# Mutational analysis of a nanobody designed against cytidine deaminase

Target, cytidine deaminase from Pseudomonadota: MMEIPIQEMFKLAKQALKNAYVPLCKFPVGACIRTVEGQLFYGCNWENAATPLSQCAETSAISQMLSNGYRKISEVVLVAEKIDVCTPCGACRQRLFEFADDNVKIYACGIDGKINKIFELNELLPAAFRFDLKAAS

Starting nanobody (VHH): QVQLVESGGGLVQPGGSLRLSCAASRSISSIVFAGWYRQAPGKERESVASHYNNGIILYADSVKGRFTISRDNAKNTVYLQMNSLKPEDTAVYYCTTWRSYEYEYSWGQGTQVTVSS

Computed backbone of the complex, before any changes:
Amino acid sequence: MMEIPIQEMFKLAKQALKNAYVPLCKFPVGACIRTVEGQLFYGCNWENAATPLSQCAETSAISQMLSNGYRKISEVVLVAEKIDVCTPCGACRQRLFEFADDNVKIYACGIDGKINKIFELNELLPAAFRFDLKAAS
Amino acid sequence: QVQLVESGGGLVQPGGSLRLSCAASRSISSIVFAGWYRQAPGKERESVASHYNNGIILYADSVKGRFTISRDNAKNTVYLQMNSLKPEDTAVYYCTTWRSYEYEYSWGQGTQVTVSS
């Protein structure tokens, strides 16, 4: 049985997945972020006819988090309709890293709610690019 | 942690109604999530209803249209109104919450609901 916060995040990610706009790839994805304060934010992927302009579910969730004044991620849940283990794309790994410590967990859930794989962010994006904020102060 | 106490369970005939209450020992105005779970004999605990701080409410498909979750912040209480009860709704019902700036969630002790003729 999943821990309650992850189970609730899965339910929101799955709900968001139902609204994915994916007429081209037909590959709906939902994401849910829990912040260090315990707040929940979610999103789905959406496509543009110019496909490089499409947006992943994780970035949609980050946008909601930031628009509500929260900046630090504690956990991420990903759900894809058509595969059991959905990992973030390379761009979204860097976007998540901007707001997360290396050890933040990413839960890849099946559509049935089973946790199929857990990643730490640093295993998905080793040696990630960061600004040196110490030099800026 | 917030202590949670469920009440309002009991024996009811099919088609009947019950209102469950979950009283919190501290203010629930900062709750991020409040929800009801249930566990039937021989089954795993399952989500019934979820109420999130952003106003989203989600129900299990098996209870949608029959059950309503709500909160009264002034009374520090979360409710579950259960209408059109069926024998398959028989379970121990648990309330759970987590609050802003608390990383752990809280559980109640549970209240028994039995639906039988």
């Amino acid at each position: 049985m999943m821990e309650i916060p992850i189970q609730e995040m899965f339910k929101l990610a799955k709900q968001a997945l139902k609204n994915a706009y994916v007429p081209l790839c037909k590959f709906p994805v939902g994401a849910c972020i829990r912040t260090v304060e315990g707040q929940l934010f979610y999103g789905c992927n959406w496509e543009n006819a110019a496909t490089p302009l499409s947006q992943c579910a994780e970035t949609s969730a980050i946008s909601q988090m930031l628009s509500n004044g929260y900046r630090k991620i504690s956990e991420v849940v990903l759900v894809a309709e058509k595969i059991d283990v959905c990992t973030p794309c390379g761009a979204c790994r860097q976007r998540l890293f901007e707001f997360a410590d290396d050890n933040v967990k990413i839960y890849a859930c099946g559509i049935d709610g089973k946790i199929n794989k857990i990643f730490e962010l640093n295993e998905l994006l080793p040696a990630a690019f960061r600004f040196d904020l110490k030099a800026a102060s | 942690q917030v202590q949670l106490v469920e009440s309002g369970g009991g024996l009811v005939q099919p088609g009947g109604s019950l209102r469950l209450s979950c009283a919190a020992s501290r203010s629930i105005s900062s709750i991020v999530f409040a929800g009801w779970y249930r566990q039937a004999p021989g089954k795993e605990r399952e989500s019934v209803a979820s109420h999130y701080n952003n106003g989203i409410i989600l129900y299990a498909d098996s209870v949608k249209g029959r059950f309503t979750i709500s909160r009264d912040n002034a009374k520090n209480t979360v409710y579950l109104q259960m209408n059109s009860l069926k024998p398959e709704d028989t379970a121990v019902y648990y309330c759970t919450t987590w609050r802003s700036y608390e990383y752990e969630y809280s559980w109640g002790q549970g209240t028994q609901v039995t639906v039988s003729s």

The site spans the target's N-terminal segment, a helix bearing E8, K11 and L12, and a loop leading through V36 and E37 into the strand G38–L40. Below, target residues are always marked as such, and all others belong to the binder. Numbering is sequential along each chain rather than by an antibody scheme.

All complexes are computational models, so every outcome is predicted rather than measured. Each variant is compared with the parent sequence, the best design at that point.

## W98Y, S100P, Y103R

Together, W98Y, S100P and Y103R are predicted to be neutral, and the parent sequence stands. In CDR3, the hydrogen bonds to target G38, Q39 and R34 give way mainly to packing against target E37 and G38. The binder shifts, gaining contact with target M2 while F33 and Y37 leave target E8. These gains and losses may roughly cancel.

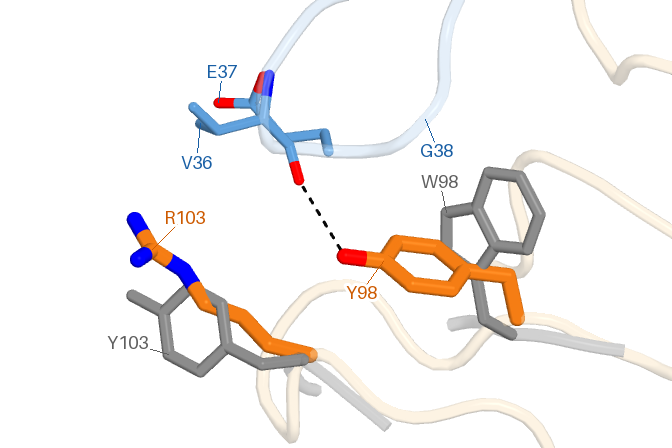
W98Y and Y103R near target V36, E37 and G38, with the old binder overlaid on the new pose (old side chains gray, new orange, target blue). Each close-up shows one of several predicted models, with close polar atoms joined by dashes; only those that persist from model to model count as bonds in the text.

## F33R, Y103R

The F33R, Y103R variant ranks better and becomes the parent sequence. In CDR1, F33 only packs against target E8, whereas R33 forms a salt bridge with it. R103 has no stable contact, so charge pairing at position 33 is the likelier explanation, although it is not tested alone. The binder also shifts, letting N54 hydrogen-bond to target Q39.

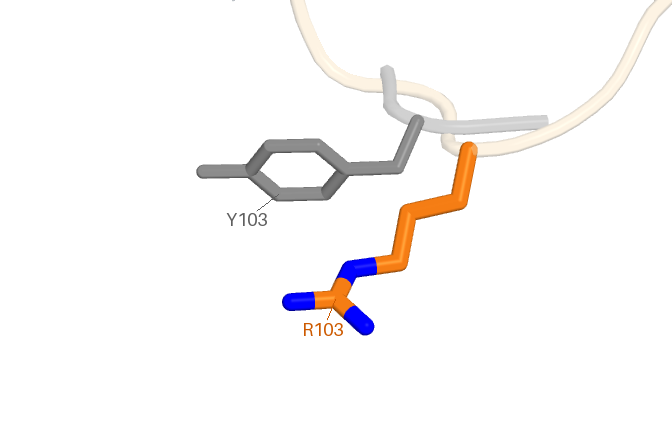
Y103R, with the old binder overlaid on the new pose and no target residue near enough to draw.

## I56L, S100G

With I56L and S100G, the design ranks worse. In CDR2, L56 covers target L12 and L40 as isoleucine does, but G100 nearly loses contact with target E37. Glycine may loosen CDR3, though the altered branching at position 56 could also contribute.

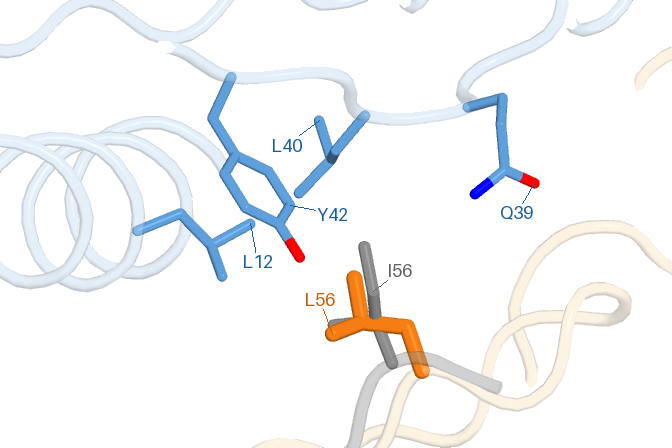
I56L beside target L12, Q39, L40 and Y42.

## V32T, Y52N, S100Y, Y105L

Combining V32T, Y52N, S100Y and Y105L is predicted to be strongly deleterious. The binder cannot be placed reliably, so its new contacts are unknown. In the parent sequence, Y52 hydrogen-bonds to target E8 and packs against target L40, a dual role for which asparagine may be too short. All three CDRs change, however, which obscures the cause.

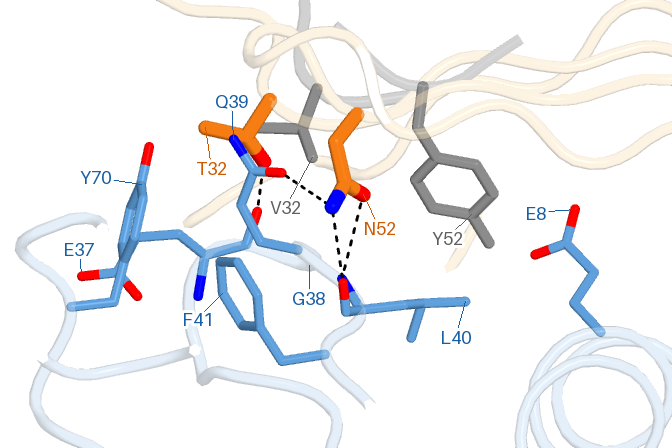
Y52N and V32T with target E8 and E37–F41.

## R33K, N54L

The R33K, N54L variant ranks far worse and has no dependable binding geometry. Lysine keeps the charge but lacks arginine's flat guanidinium group, which may better suit target E8. Leucine cannot reproduce the side-chain hydrogen bonding of N54 with target Q39. Either change could be responsible.

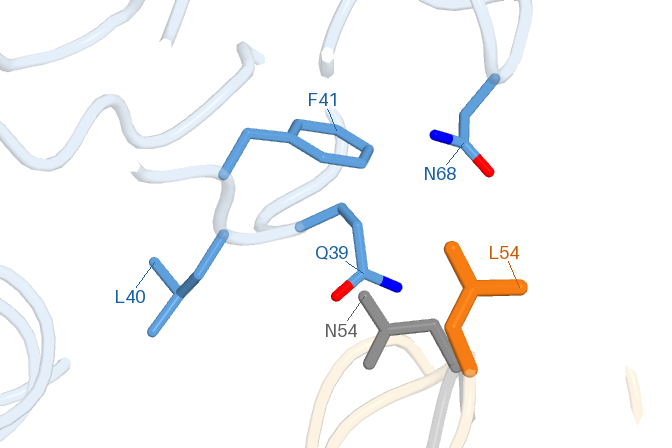
N54L overlaid on the parent pose, near target Q39, L40, F41 and N68.

## R33N, I56V, L58A, Y105L

R33N, I56V, L58A and Y105L together rank far worse, leaving the pose uncertain. They remove the charge facing target E8 and shrink the side chains covering target L12, L40 and M2. Both electrostatic attraction and hydrophobic burial probably suffer.

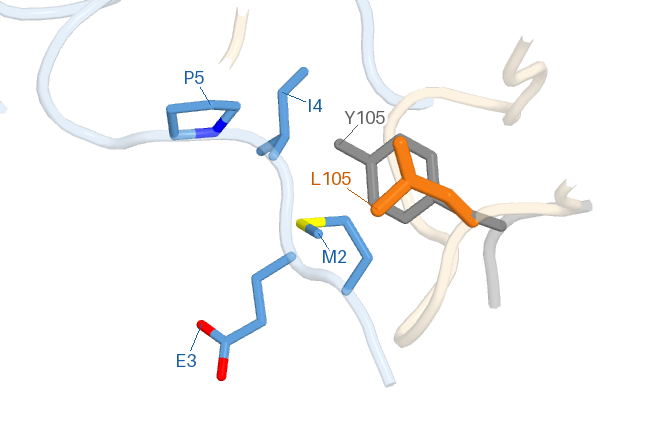
Y105L overlaid on the parent pose, beside target M2–P5.

## Y52W, N54F

The pair Y52W and N54F is predicted to be strongly deleterious, and no reliable complex emerges. Both CDR2 residues grow while losing the polar groups that bond to target E8 and Q39. Extra aromatic surface appears to be a poor substitute for those hydrogen bonds.

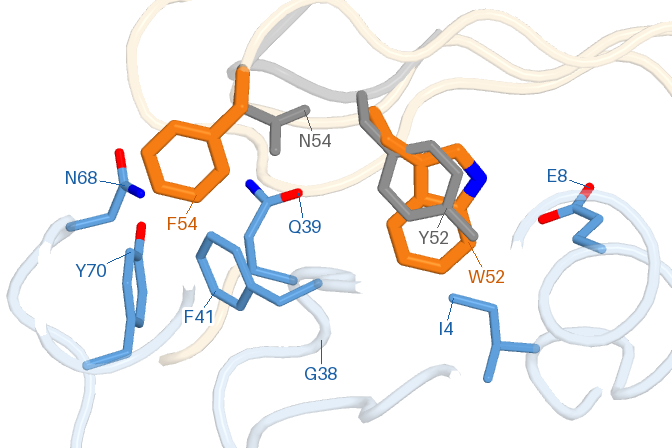
Y52W and N54F overlaid on the parent pose, near target E8, G38, Q39 and F41.

## V32S, S50N, Y105V

The variant carrying V32S, S50N and Y105V ranks far worse, with its placement unresolved. In the parent sequence, V32 lies against target E37–Q39, S50 hydrogen-bonds to target E8, and Y105 contacts target M2. Smaller residues at 32 and 105 may sacrifice packing, while asparagine may crowd the space that serine fits.

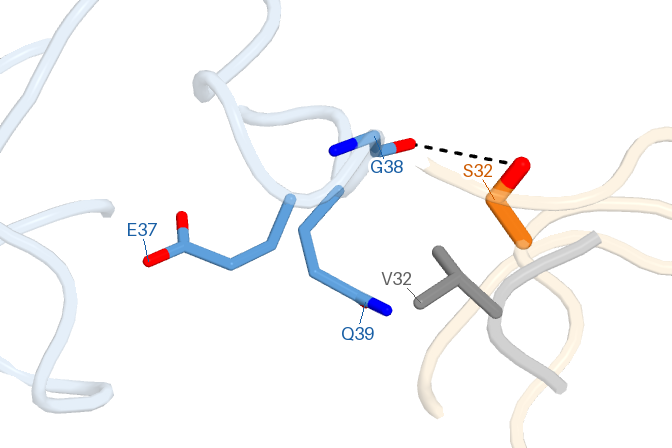
V32S beside target E37, G38 and Q39.

## L58N, S100T

L58N with S100T is predicted to be deleterious. T100 preserves the contact with target E37, but in CDR2, N58 keeps only target E8 and loses target L12. A polar amide plausibly suits this hydrophobic part of the helix less well than leucine does.

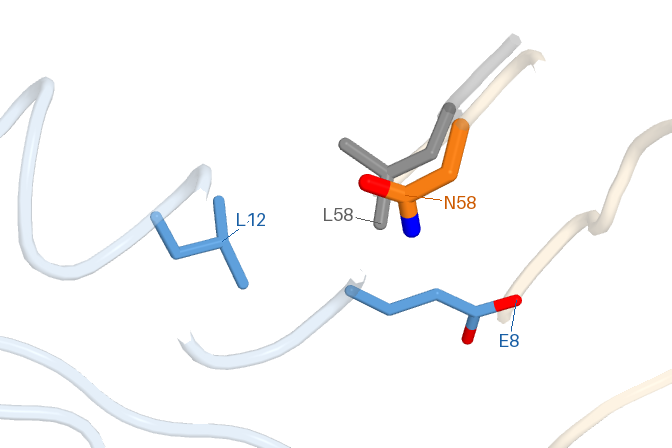
L58N beside target E8 and L12.

## N53R, W98Y, R99D, E102T

Introducing N53R, W98Y, R99D and E102T is predicted to be beneficial, and all four enter the parent sequence. Y98 packs against target E37 and G38, replacing a hydrogen bond from W98 to the backbone of target E37. R53 loses the bond to target Q39 and only grazes the surface, while positions 99 and 102 lack stable contacts before and after.

Elsewhere, framework Y37 moves from target M2 to a hydrogen bond with target E3, and R103 reaches target V36. These mixed changes do not single out a cause.

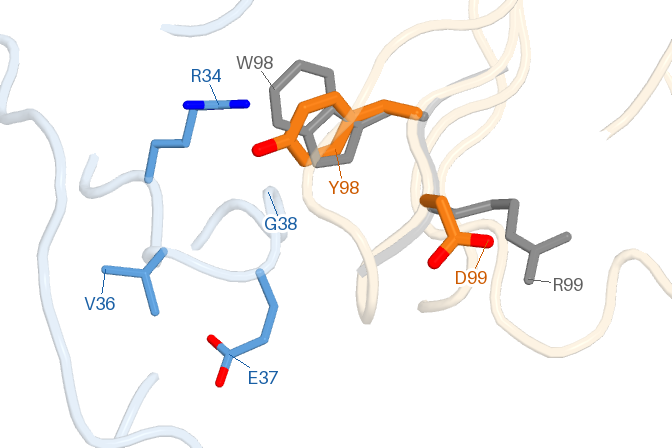
W98Y and R99D with target R34 and V36–G38.

## R33Y, R53N, Y98S, S100P

The R33Y, R53N, Y98S, S100P variant ranks worse. N53 recovers its hydrogen bond to target Q39, but Y33 merely brushes target E8, and the small S98 retains little of tyrosine's packing. P100 has no stable contact, and Y105 loses interactions with target M2 and E3. Losing the salt bridge and CDR3 packing probably outweighs the recovered bond.

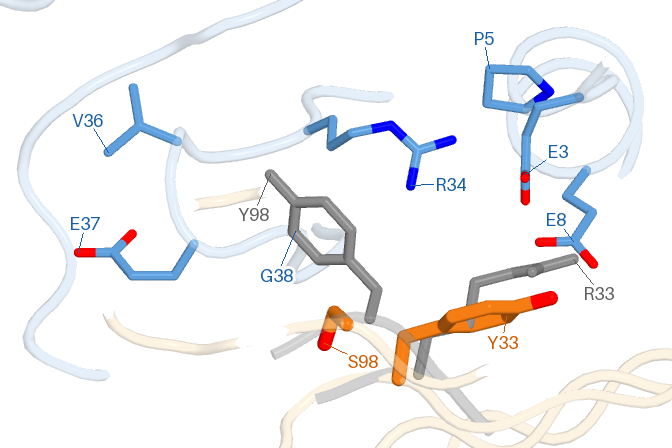
Y98S and R33Y with target E8, R34 and V36–G38.

## V32T, R53N, S100P

The V32T, R53N, S100P variant ranks better and becomes the parent sequence. Threonine is similar in shape to valine and keeps its packing against target G38 and Q39, but it also carries a hydroxyl and hydrogen-bonds to the backbone of target E37. N53 again bonds to target Q39, and P100 rests against target E37 as serine does.

The added hydrogen bonds are a plausible explanation. Each of these mutations also occurs in an earlier variant that ranks below its parent, showing how companion changes can complicate judgment of any one mutation.

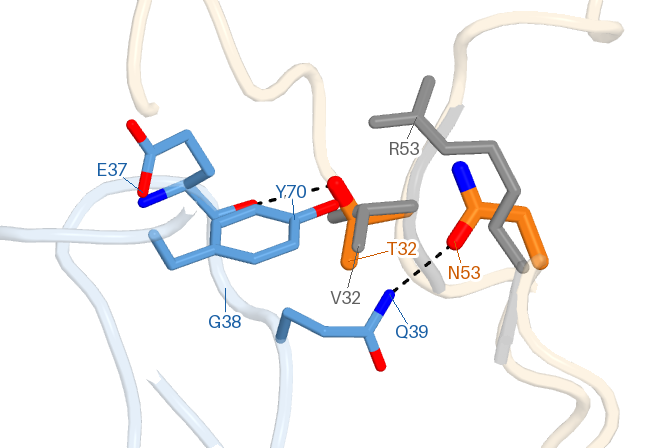
V32T and R53N beside target E37–Q39 and Y70.

## S50K, Y59W, Y105W

With S50K, Y59W and Y105W, the design ranks far worse and cannot be positioned with confidence. Although lysine complements the charge of target E8, it may be too long to replace S50. Tryptophan could disturb the fit of Y105 against target M2 and E3. Y59 bonds to target K11 through its backbone, so its side chain's role is unclear.

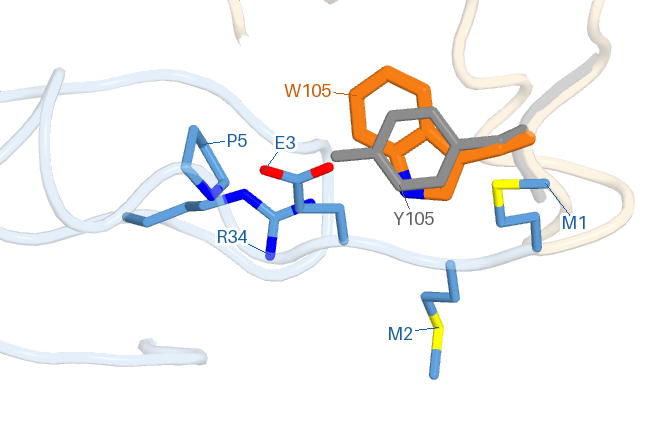
Y105W overlaid on the parent pose, near target M1–E3, P5 and R34.

## Y52N, Y59L, P100R, Y105F

The set Y52N, Y59L, P100R and Y105F is predicted to be strongly deleterious. In a shifted pose, N52 bonds to target Q39 and the backbone of target L40 instead of target E8. The backbone bond at position 59 moves from target K11 to target Q15, and F105 leaves target M2 and E3 for target P5 and R34. R100 still contacts target E37, but T32 loses its packing on the strand. The new contacts apparently fail to compensate for the old arrangement.

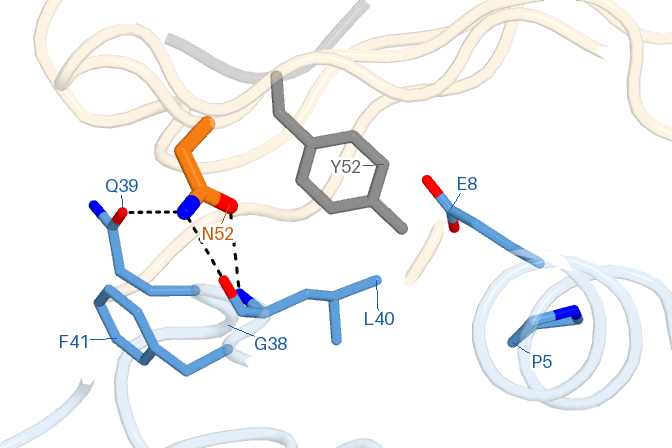
Y52N with target P5, E8 and G38–F41.

## I31L, R33Y, A34M, D99S

I31L, R33Y, A34M and D99S jointly rank far worse. Only position 33 has a stable target contact in the parent sequence, and tyrosine reduces its salt bridge with target E8 to a glancing touch. Y98 and Y105 also lose hydrogen bonds to the target backbone. This again suggests that R33 matters, although the other mutations could alter loop shape.

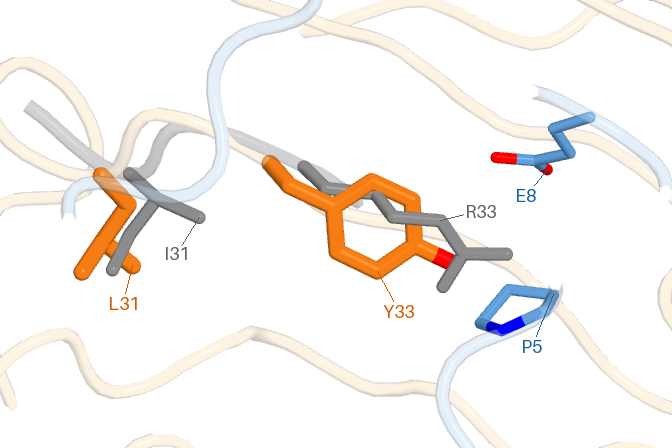
R33Y and I31L with target P5 and E8.

## T32L, Y52L, Y59H

The prediction for T32L, Y52L and Y59H is strongly deleterious, with no trustworthy pose. The two leucines remove hydroxyls at positions that bond to the backbone of target E37 and to target E8. Hydrophobic packing alone may not suffice at both, while the effect of H59 remains unclear.

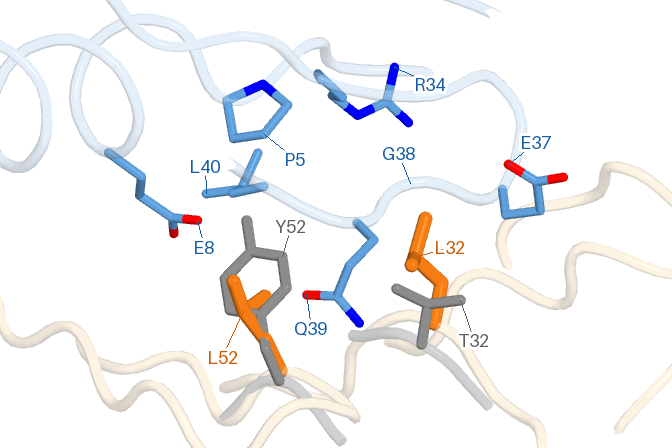
T32L and Y52L overlaid on the parent pose, near target E8 and E37–L40.

## L58E, Y59H

Pairing L58E with Y59H gives a variant that ranks far worse and lacks a well-defined interface. L58 packs against target E8 and L12, so glutamate would put a negative charge beside another carboxylate and a hydrophobic side chain. Repulsion and the cost of burying charge are plausible causes, but H59 may contribute.

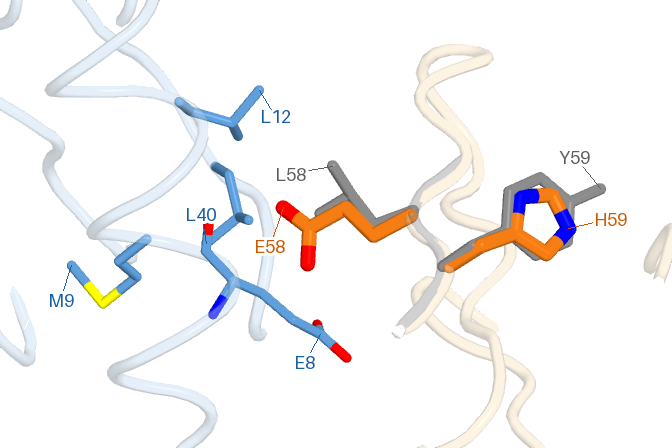
L58E and Y59H overlaid on the parent pose, near target E8, M9, L12 and L40.

## N54Y, L58H, Y98W, P100H

Together, N54Y, L58H, Y98W and P100H are predicted to be strongly deleterious, and the new contacts cannot be assigned. Larger aromatic residues replace the amide bonded to target Q39, the leucine on the helix and both CDR3 residues packed against target E37. Earlier parent sequences accommodate W98, so the other mutations or their combination are more suspect.

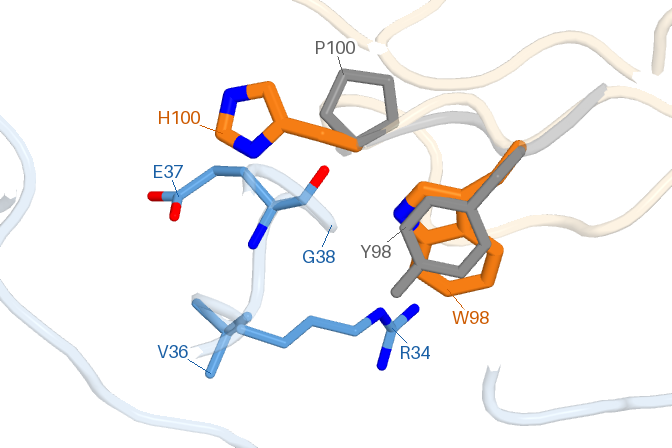
Y98W and P100H overlaid on the parent pose, near target R34 and V36–G38.

## Final design and target preferences

The best design comes from the V32T, R53N, S100P variant. It ranks far better than the starting nanobody and has a confidently predicted interface. Its net mutations are V32T, F33R, W98Y, R99D, S100P, E102T and Y103R.

Final sequence: QVQLVESGGGLVQPGGSLRLSCAASRSISSITRAGWYRQAPGKERESVASHYNNGIILYADSVKGRFTISRDNAKNTVYLQMNSLKPEDTAVYYCTTYDPYTREYSWGQGTQVTVSS

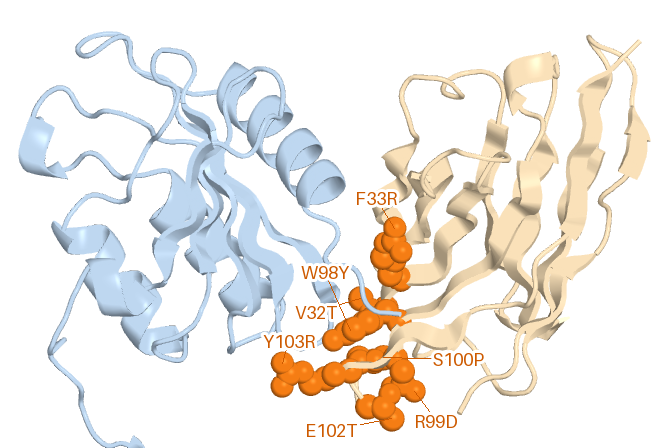
The final complex, with the target pale blue, the binder pale orange and side chains that differ from the start as orange spheres.

The predictions favor a binder that surrounds target E8 with a salt bridge from R33 and hydrogen bonds from a small S50 and an aromatic Y52. Beside this polar center, aliphatic residues at 56 and 58 cover target L12. Along target E37–Q39, compact hydrogen-bonding residues are favored: threonine at 32 and asparagine at 53 and 54.

In CDR3, Y98 and Y105 combine ring packing with bonds to the backbone of target V36 and E3, respectively, while P100 lies against target E37. Framework R45 and D61 add modelled salt bridges to target E3 and K11, though neither position is varied.

Because the mutations occur in groups, preferences at single positions remain inferences. With that limit, the predictions argue against replacing R33 or Y52, enlarging S50, placing bulky hydrophobic residues at 54, making position 58 small, polar or acidic, and giving up the tyrosine at 105.